# Substitutions in a minibinder against a Calidithermus carboxypeptidase regulatory-like domain protein

The target was a carboxypeptidase regulatory-like domain protein from Calidithermus.

Target sequence: MGVVSNEALCPCLLKVNTGIAGAQVRLSRGGTDLGAQSGGEVLFQGLEAGEYTLRVEAAEYQPFEFQLQLRNNRELTVYLLKR

Starting binder sequence: SVSDEDVEDLFLVGLLKYYKAKKEGKNPEKVKRLILKKFKKLAKENPKAEEKARKFLKQIEKS

Predicted structure:
Amino acid sequence: MGVVSNEALCPCLLKVNTGIAGAQVRLSRGGTDLGAQSGGEVLFQGLEAGEYTLRVEAAEYQPFEFQLQLRNNRELTVYLLKR
Amino acid sequence: SVSDEDVEDLFLVGLLKYYKAKKEGKNPEKVKRLILKKFKKLAKENPKAEEKARKFLKQIEKS
């Protein structure tokens, strides 16, 4: 008999703040594209707990890509660097 | 004890703090050194922290 835990509260929300209206934010898991959204602020909903790859691109900015472990709702701010 | 989750959290938070400092011109090299020091402390209890520190360095060298 296990104890109920609040730590894995997915399906999860992931909010990504880029501060750049034309930034494209792409989320993938295990090589599968889960979708891309554009904006200074984007929201992904209905995410299972697990490891994701987040890629952010914008004109005149270096692409920024990293992996994150998602276990509950999360908000990130991504700081893009000029090319 | 240091969990794998603590290591993953340091990687994510450290990476975003480094890029914030770099964008703002607020001593990103100091932030880098602080994050690496934290990885070194975690690596004493969880060897995955050493691997993640190397990934952190590789990631920021691309910029």

All structures and changes in binding described here were predicted, and none was measured.

## Round 1: E5Q

E5Q, in helix 1 of the binder, gave a better predicted binder than the starting design and became the parent, the design on which further substitutions were made. E5 had formed a salt bridge with target R71, whereas Q5 lay against the same arginine and hydrogen-bonded to it, so a negative charge appeared unnecessary here. Binder K23 also gained a hydrogen bond to the backbone of target L80, which may have contributed.

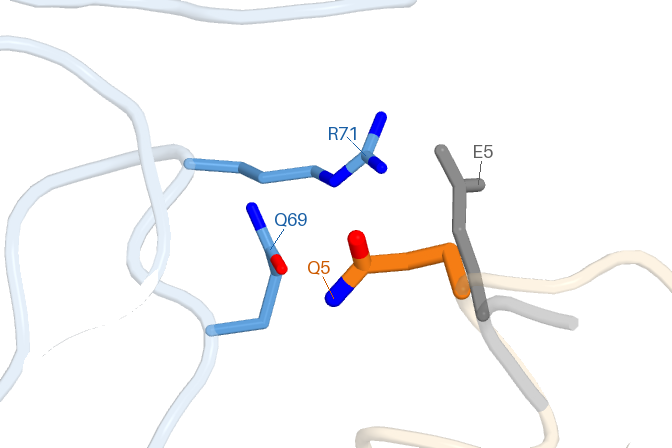
E5Q beside target Q69 and R71, with the old side chain in gray, the new one in orange and target residues in blue. These views use one predicted model apiece and draw its polar contacts as dashes; some don't hold up in repeat predictions, and the text doesn't count them.

## Round 2: K23E

K23E, further along helix 1, scored far below the parent and was discarded. K23 had rested against target Y79 and hydrogen-bonded to the backbone of L80. With glutamate, the binder could not be placed reliably on the target. A glutamate side chain cannot donate a hydrogen bond as lysine does, which may have mattered in this parent, although there were no dependable new contacts to confirm it.

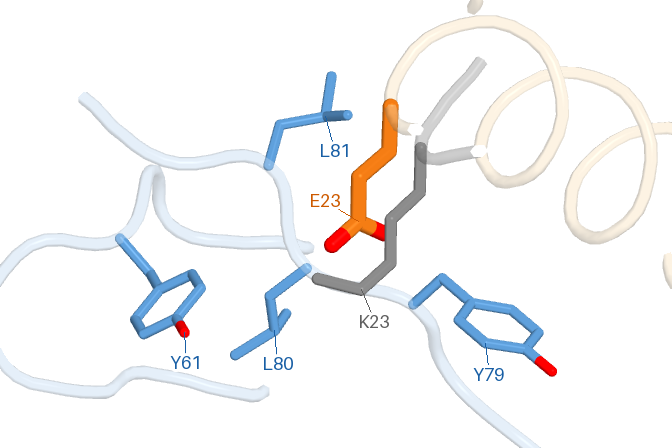
K23E with target Y61, Y79, L80 and L81.

## Round 3: Y19L

With Y19L in helix 1, the design scored about level with the parent, which was retained. Leucine contacted target F64 and L81 just as tyrosine had, suggesting that a nonpolar side chain sufficed without the ring or hydroxyl. Elsewhere, binder F11 and L16 gained contacts with target F66 and V78, respectively, while binder L12 lost its contact with target R74.

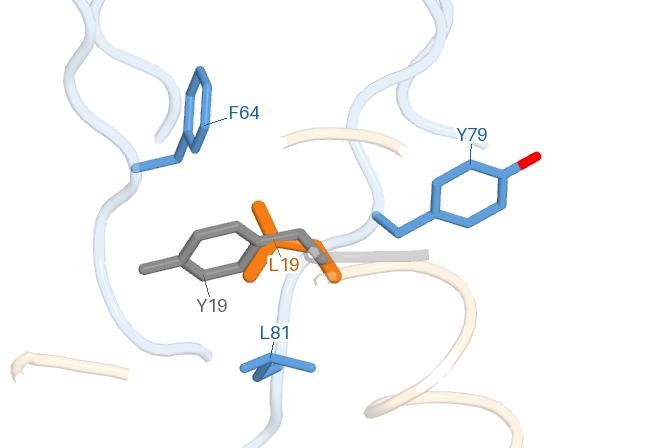
Y19L near target F64, Y79 and L81.

## Round 4: S63A

S63A, in the loop at the binder's C terminus, outperformed the parent in silico and was carried forward. Serine had only grazed target Q62, and alanine brushed both Q62 and L81. A methyl group may suit the neighborhood of a leucine better than a hydroxyl does, but such marginal contacts did not clearly explain the gain.

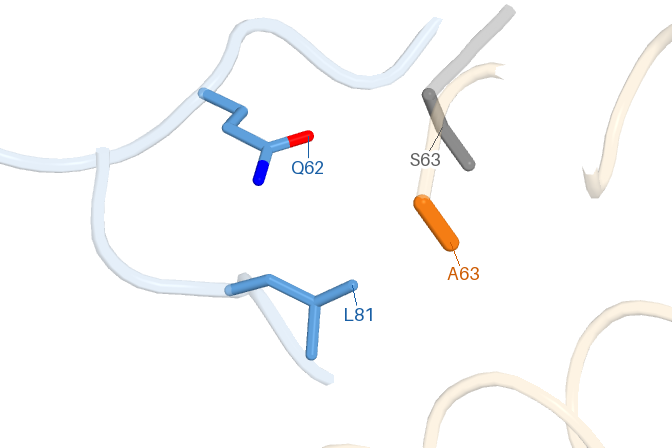
S63A with target Q62 and L81.

## Round 5: K23E

K23E, now made in the parent carrying S63A, produced a poorer predicted binder and was not kept. E23 preserved the lysine's contact with target Y79 and added a hydrogen bond to it, but the binder shifted on the target. Binder D4, Q5 and E8 picked up contacts with target Q69, R74 and F66, respectively. In exchange, Q5 lost its hydrogen bond to target R71, and binder L12 and L15 parted from target R74 and F66. The new interactions apparently did not repay the cost of the shift in this background.

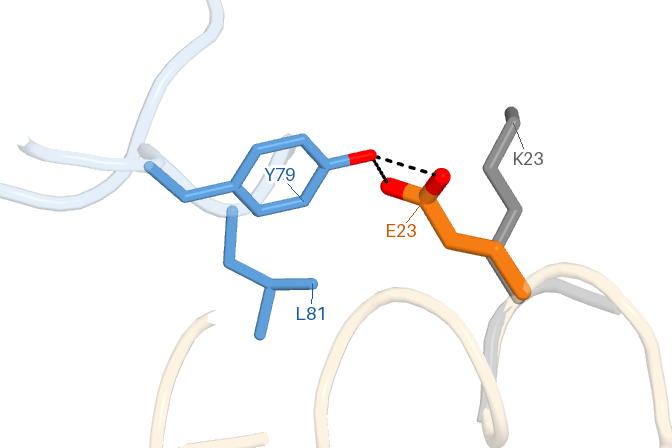
K23E near target Y79 and L81, with the old binder laid onto the new pose.

## Round 6: Y19L, K23E and K52L

Combining Y19L and K23E in helix 1 with K52L in helix 3 made the design more likely to bind, by the model, and all three entered the parent. The binder again shifted. Y19 had contacted target F64 and L81, whereas L19 sat against Y79 and L81. E23 replaced the lysine's packing against target Y79 with a hydrogen bond. K52 had lacked a stable target contact, while L52 lightly met target F66.

Binder D4 and Q5 reached target Q69, and Q5 traded its earlier hydrogen bond with R71 for one to that residue's backbone. Binder L12 and L15 lost the same contacts as in round 5. Since K23E alone had been unfavorable in this parent, one or both leucines probably made the shifted arrangement worthwhile by offering nonpolar surface to the target. No single substitution could be credited.

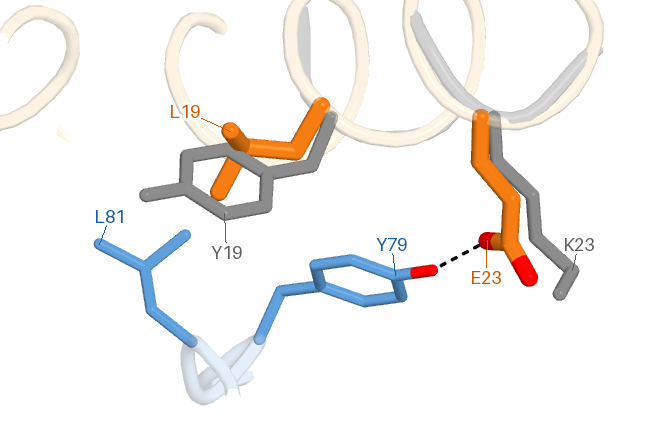
Y19L and K23E near target Y79 and L81, with the old binder superposed on the new pose.

## Round 7: K55R and Q59E

The helix 3 pair K55R and Q59E was superior to the parent by the score, and both were adopted. K55 had made no lasting contact, but R55 hydrogen-bonded to the backbone of target E65, a strand residue. Arginine's long side chain and multiple donors are well suited to reaching a backbone carbonyl. Meanwhile, the contact of Q59 with target F64 gave way to glancing contacts of E59 with F64 and L81. The new hydrogen bond was a plausible source of the gain, but the substitutions were not tested separately.

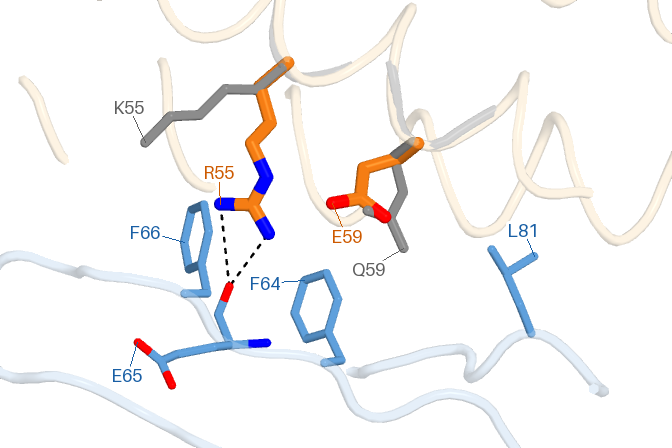
K55R and Q59E with target F64, E65, F66 and L81.

## Round 8: K17R

K17R in helix 1 left predicted binding essentially unchanged and was not adopted. Neither lysine nor arginine engaged the target consistently, and the exchange preserved the positive charge.

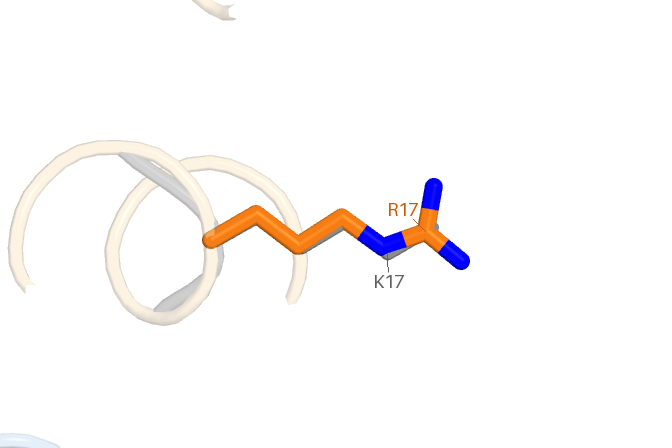
K17R, with no target residue close enough to be drawn.

## Round 9: D9H and L12F

Together, D9H and L12F in helix 1 yielded a far poorer predicted binder, so the parent stood. D9 had formed a salt bridge with target R74, and L12 had nestled among target F64, F66 and L76. The variant had no trustworthy placement on the target. A mostly neutral histidine would forfeit the charge pair, and phenylalanine might crowd a site that accommodated leucine. Either or both could have caused the drop.

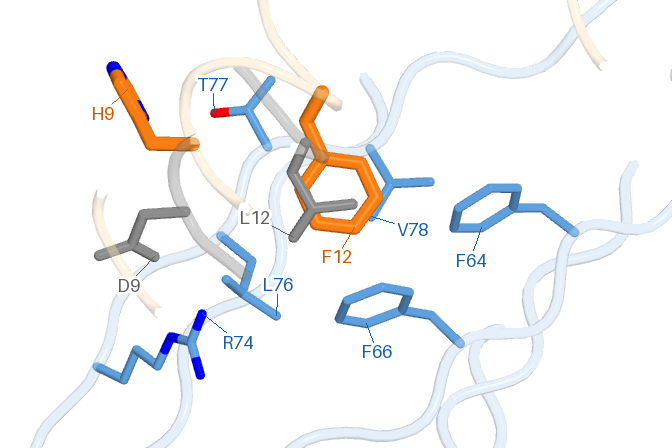
D9H and L12F with target F64, F66, R74, L76, T77 and V78.

## Round 10: Q5F and L12A

Q5F with L12A, both in helix 1, underperformed the parent in silico by a wide margin and was rejected. Q5 had lain against target Q69 and R74 while hydrogen-bonding to N72 and the backbone of R71. A phenylalanine side chain cannot make those bonds, and alanine would fill little of the space that L12 occupied beside target F64, F66 and L76. The variant's binding geometry was uncertain, so both explanations remained inferences, and their shares could not be separated.

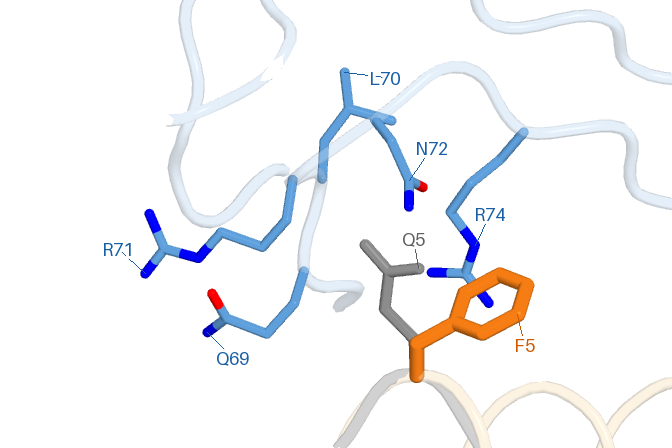
Q5F near target Q69, L70, R71, N72 and R74, with the variant laid onto the earlier design's pose.

## Round 11: L16T

The helix 1 substitution L16T scored neither clearly above nor below the parent, which stayed in place. Leucine had touched target T77 and Y79, while the smaller, more polar threonine reached only Y79. The contact with T77 therefore seemed to contribute little.

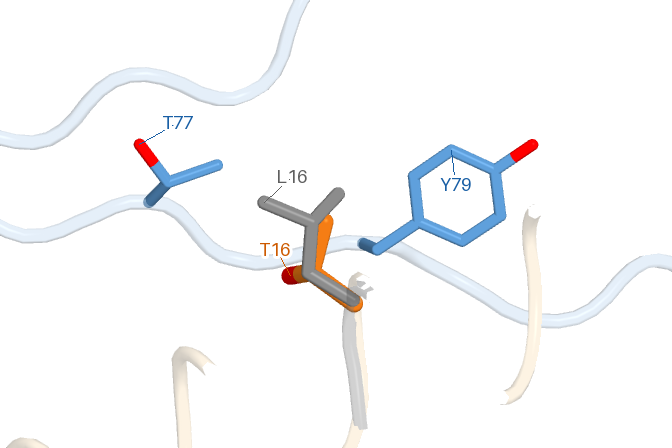
L16T beside target T77 and Y79.

## Round 12: E50A

A design with E50A in helix 3 was about as likely to bind as the parent, by the model, and was set aside. Position 50 had no persistent partner on the target before or after, consistent with the lack of response to removing its charge.

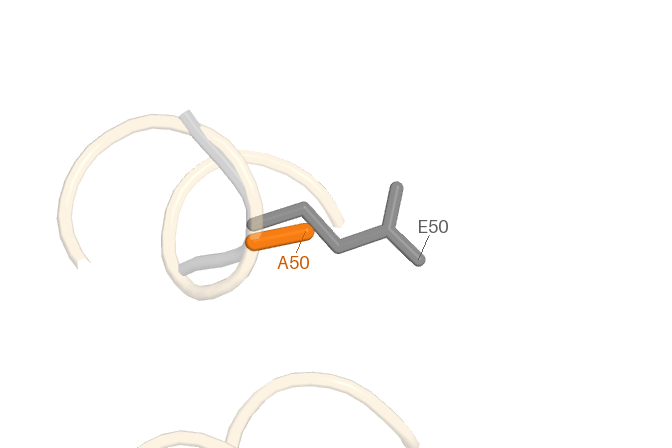
E50A, with no target residue near enough to show.

## Round 13: N27S

N27S, in the loop between helices 1 and 2, performed on a par with the parent in silico and was not carried forward. One small polar residue replaced another, and neither held a contact with the target.

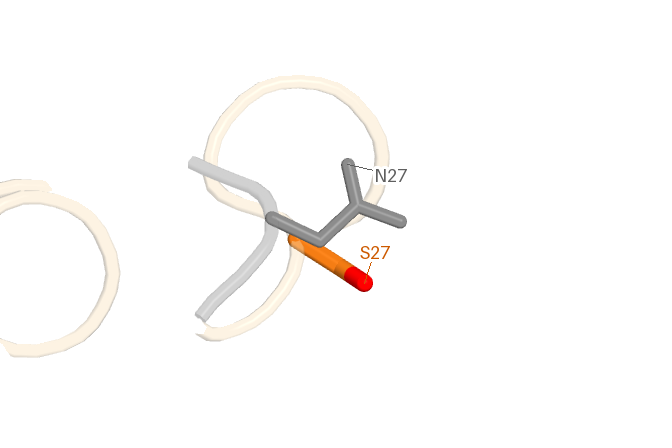
N27S, with no target residue within drawing range.

## Round 14: K17R, P28A and I35T

K17R in helix 1, combined with P28A and I35T in helix 2, was far inferior by the score and was dropped. None of these positions made a stable target contact in either design, yet binder L15 lost its contact with target F64. Because K17R alone had been neutral, P28A, I35T or the combination was probably responsible. Replacing a proline at the start of a helix, or making a nonpolar residue polar, could have disturbed the fold that supported helix 1. The contacts alone did not account for so large a loss.

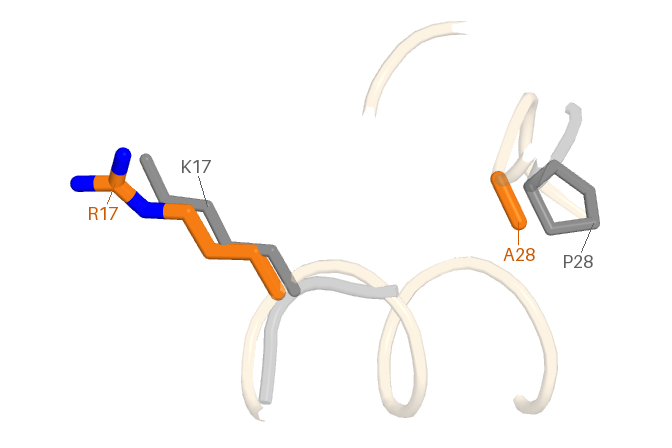
K17R and P28A, with no target residue close enough to appear.

## Round 15: L16T and K37R

Pairing L16T in helix 1 with K37R in helix 2 gave a comparable predicted binder, and the parent was kept. As in round 11, T16 retained target Y79 but lost T77. K37R conserved the charge at a position where neither side chain steadily met the target.

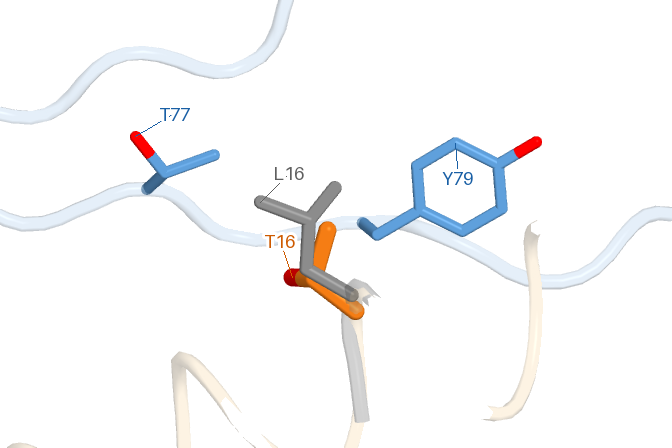
L16T with target T77 and Y79.

## Round 16: L16T, L42M and E51R

The combination of L16T, L42M and E51R scored about the same as the parent and did not replace it. T16 again kept only Y79 of the leucine's target partners. Position 42 in helix 2 and position 51 in helix 3 had no regular target contacts before or after, which may explain why even a charge reversal was tolerated.

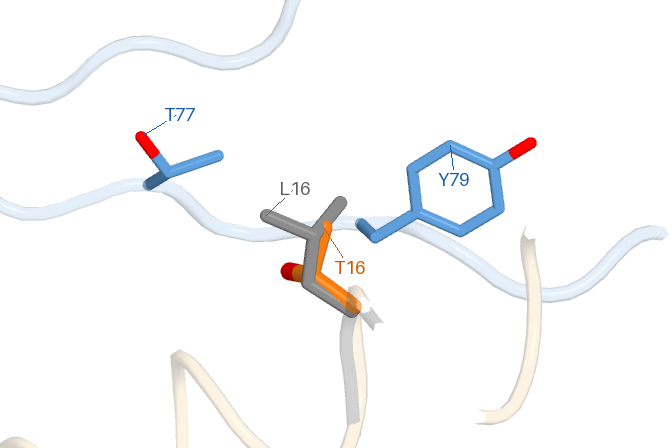
L16T next to target T77 and Y79.

## The resulting design

The best design was the one produced in round 7, carrying E5Q, Y19L, K23E, K52L, K55R, Q59E and S63A. It was a far better predicted binder than the starting design, and its interface was modelled with confidence.

Final binder sequence: SVSDQDVEDLFLVGLLKYLKAKEEGKNPEKVKRLILKKFKKLAKENPKAEELARRFLKEIEKA

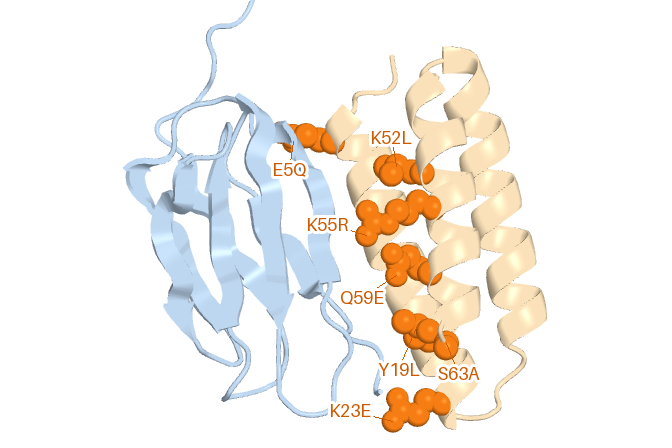
The whole final complex, with the target in pale blue, the binder in pale orange and side chains that differ from the start as orange spheres.

## What the predictions favored

The predictions favored a helix that laid a nonpolar face across the target's strands. Binder F11, L12 and L15 together covered the patch formed by target F64, F66 and L76, and L19 extended this face to Y79 and L81. Leucine at position 12 appeared worth preserving, although its larger and smaller replacements were each tested only alongside another substitution. Position 16 accepted either leucine or threonine.

Polar side chains flanked this face. At one end, glutamine was preferred to glutamate at binder position 5 and ultimately hydrogen-bonded to target N72 and the R71 backbone, while the acidic E8 and D9 paired with target R74. At the other, binder K20 and E23 met target Y79, but E23 was favorable only in company with L19 and L52. From helix 3, the nonpolar L52 contacted target F66, R55 donated a hydrogen bond to the E65 backbone, and K62 lay against L81.

The changes to avoid, by the model, were K23E without the accompanying leucines, replacement of L12 together with loss of Q5 or D9, and the combination that altered P28 and I35 away from the interface. Substitutions at binder positions 17, 27, 37, 42, 50 and 51 were otherwise tolerated but brought no predicted benefit.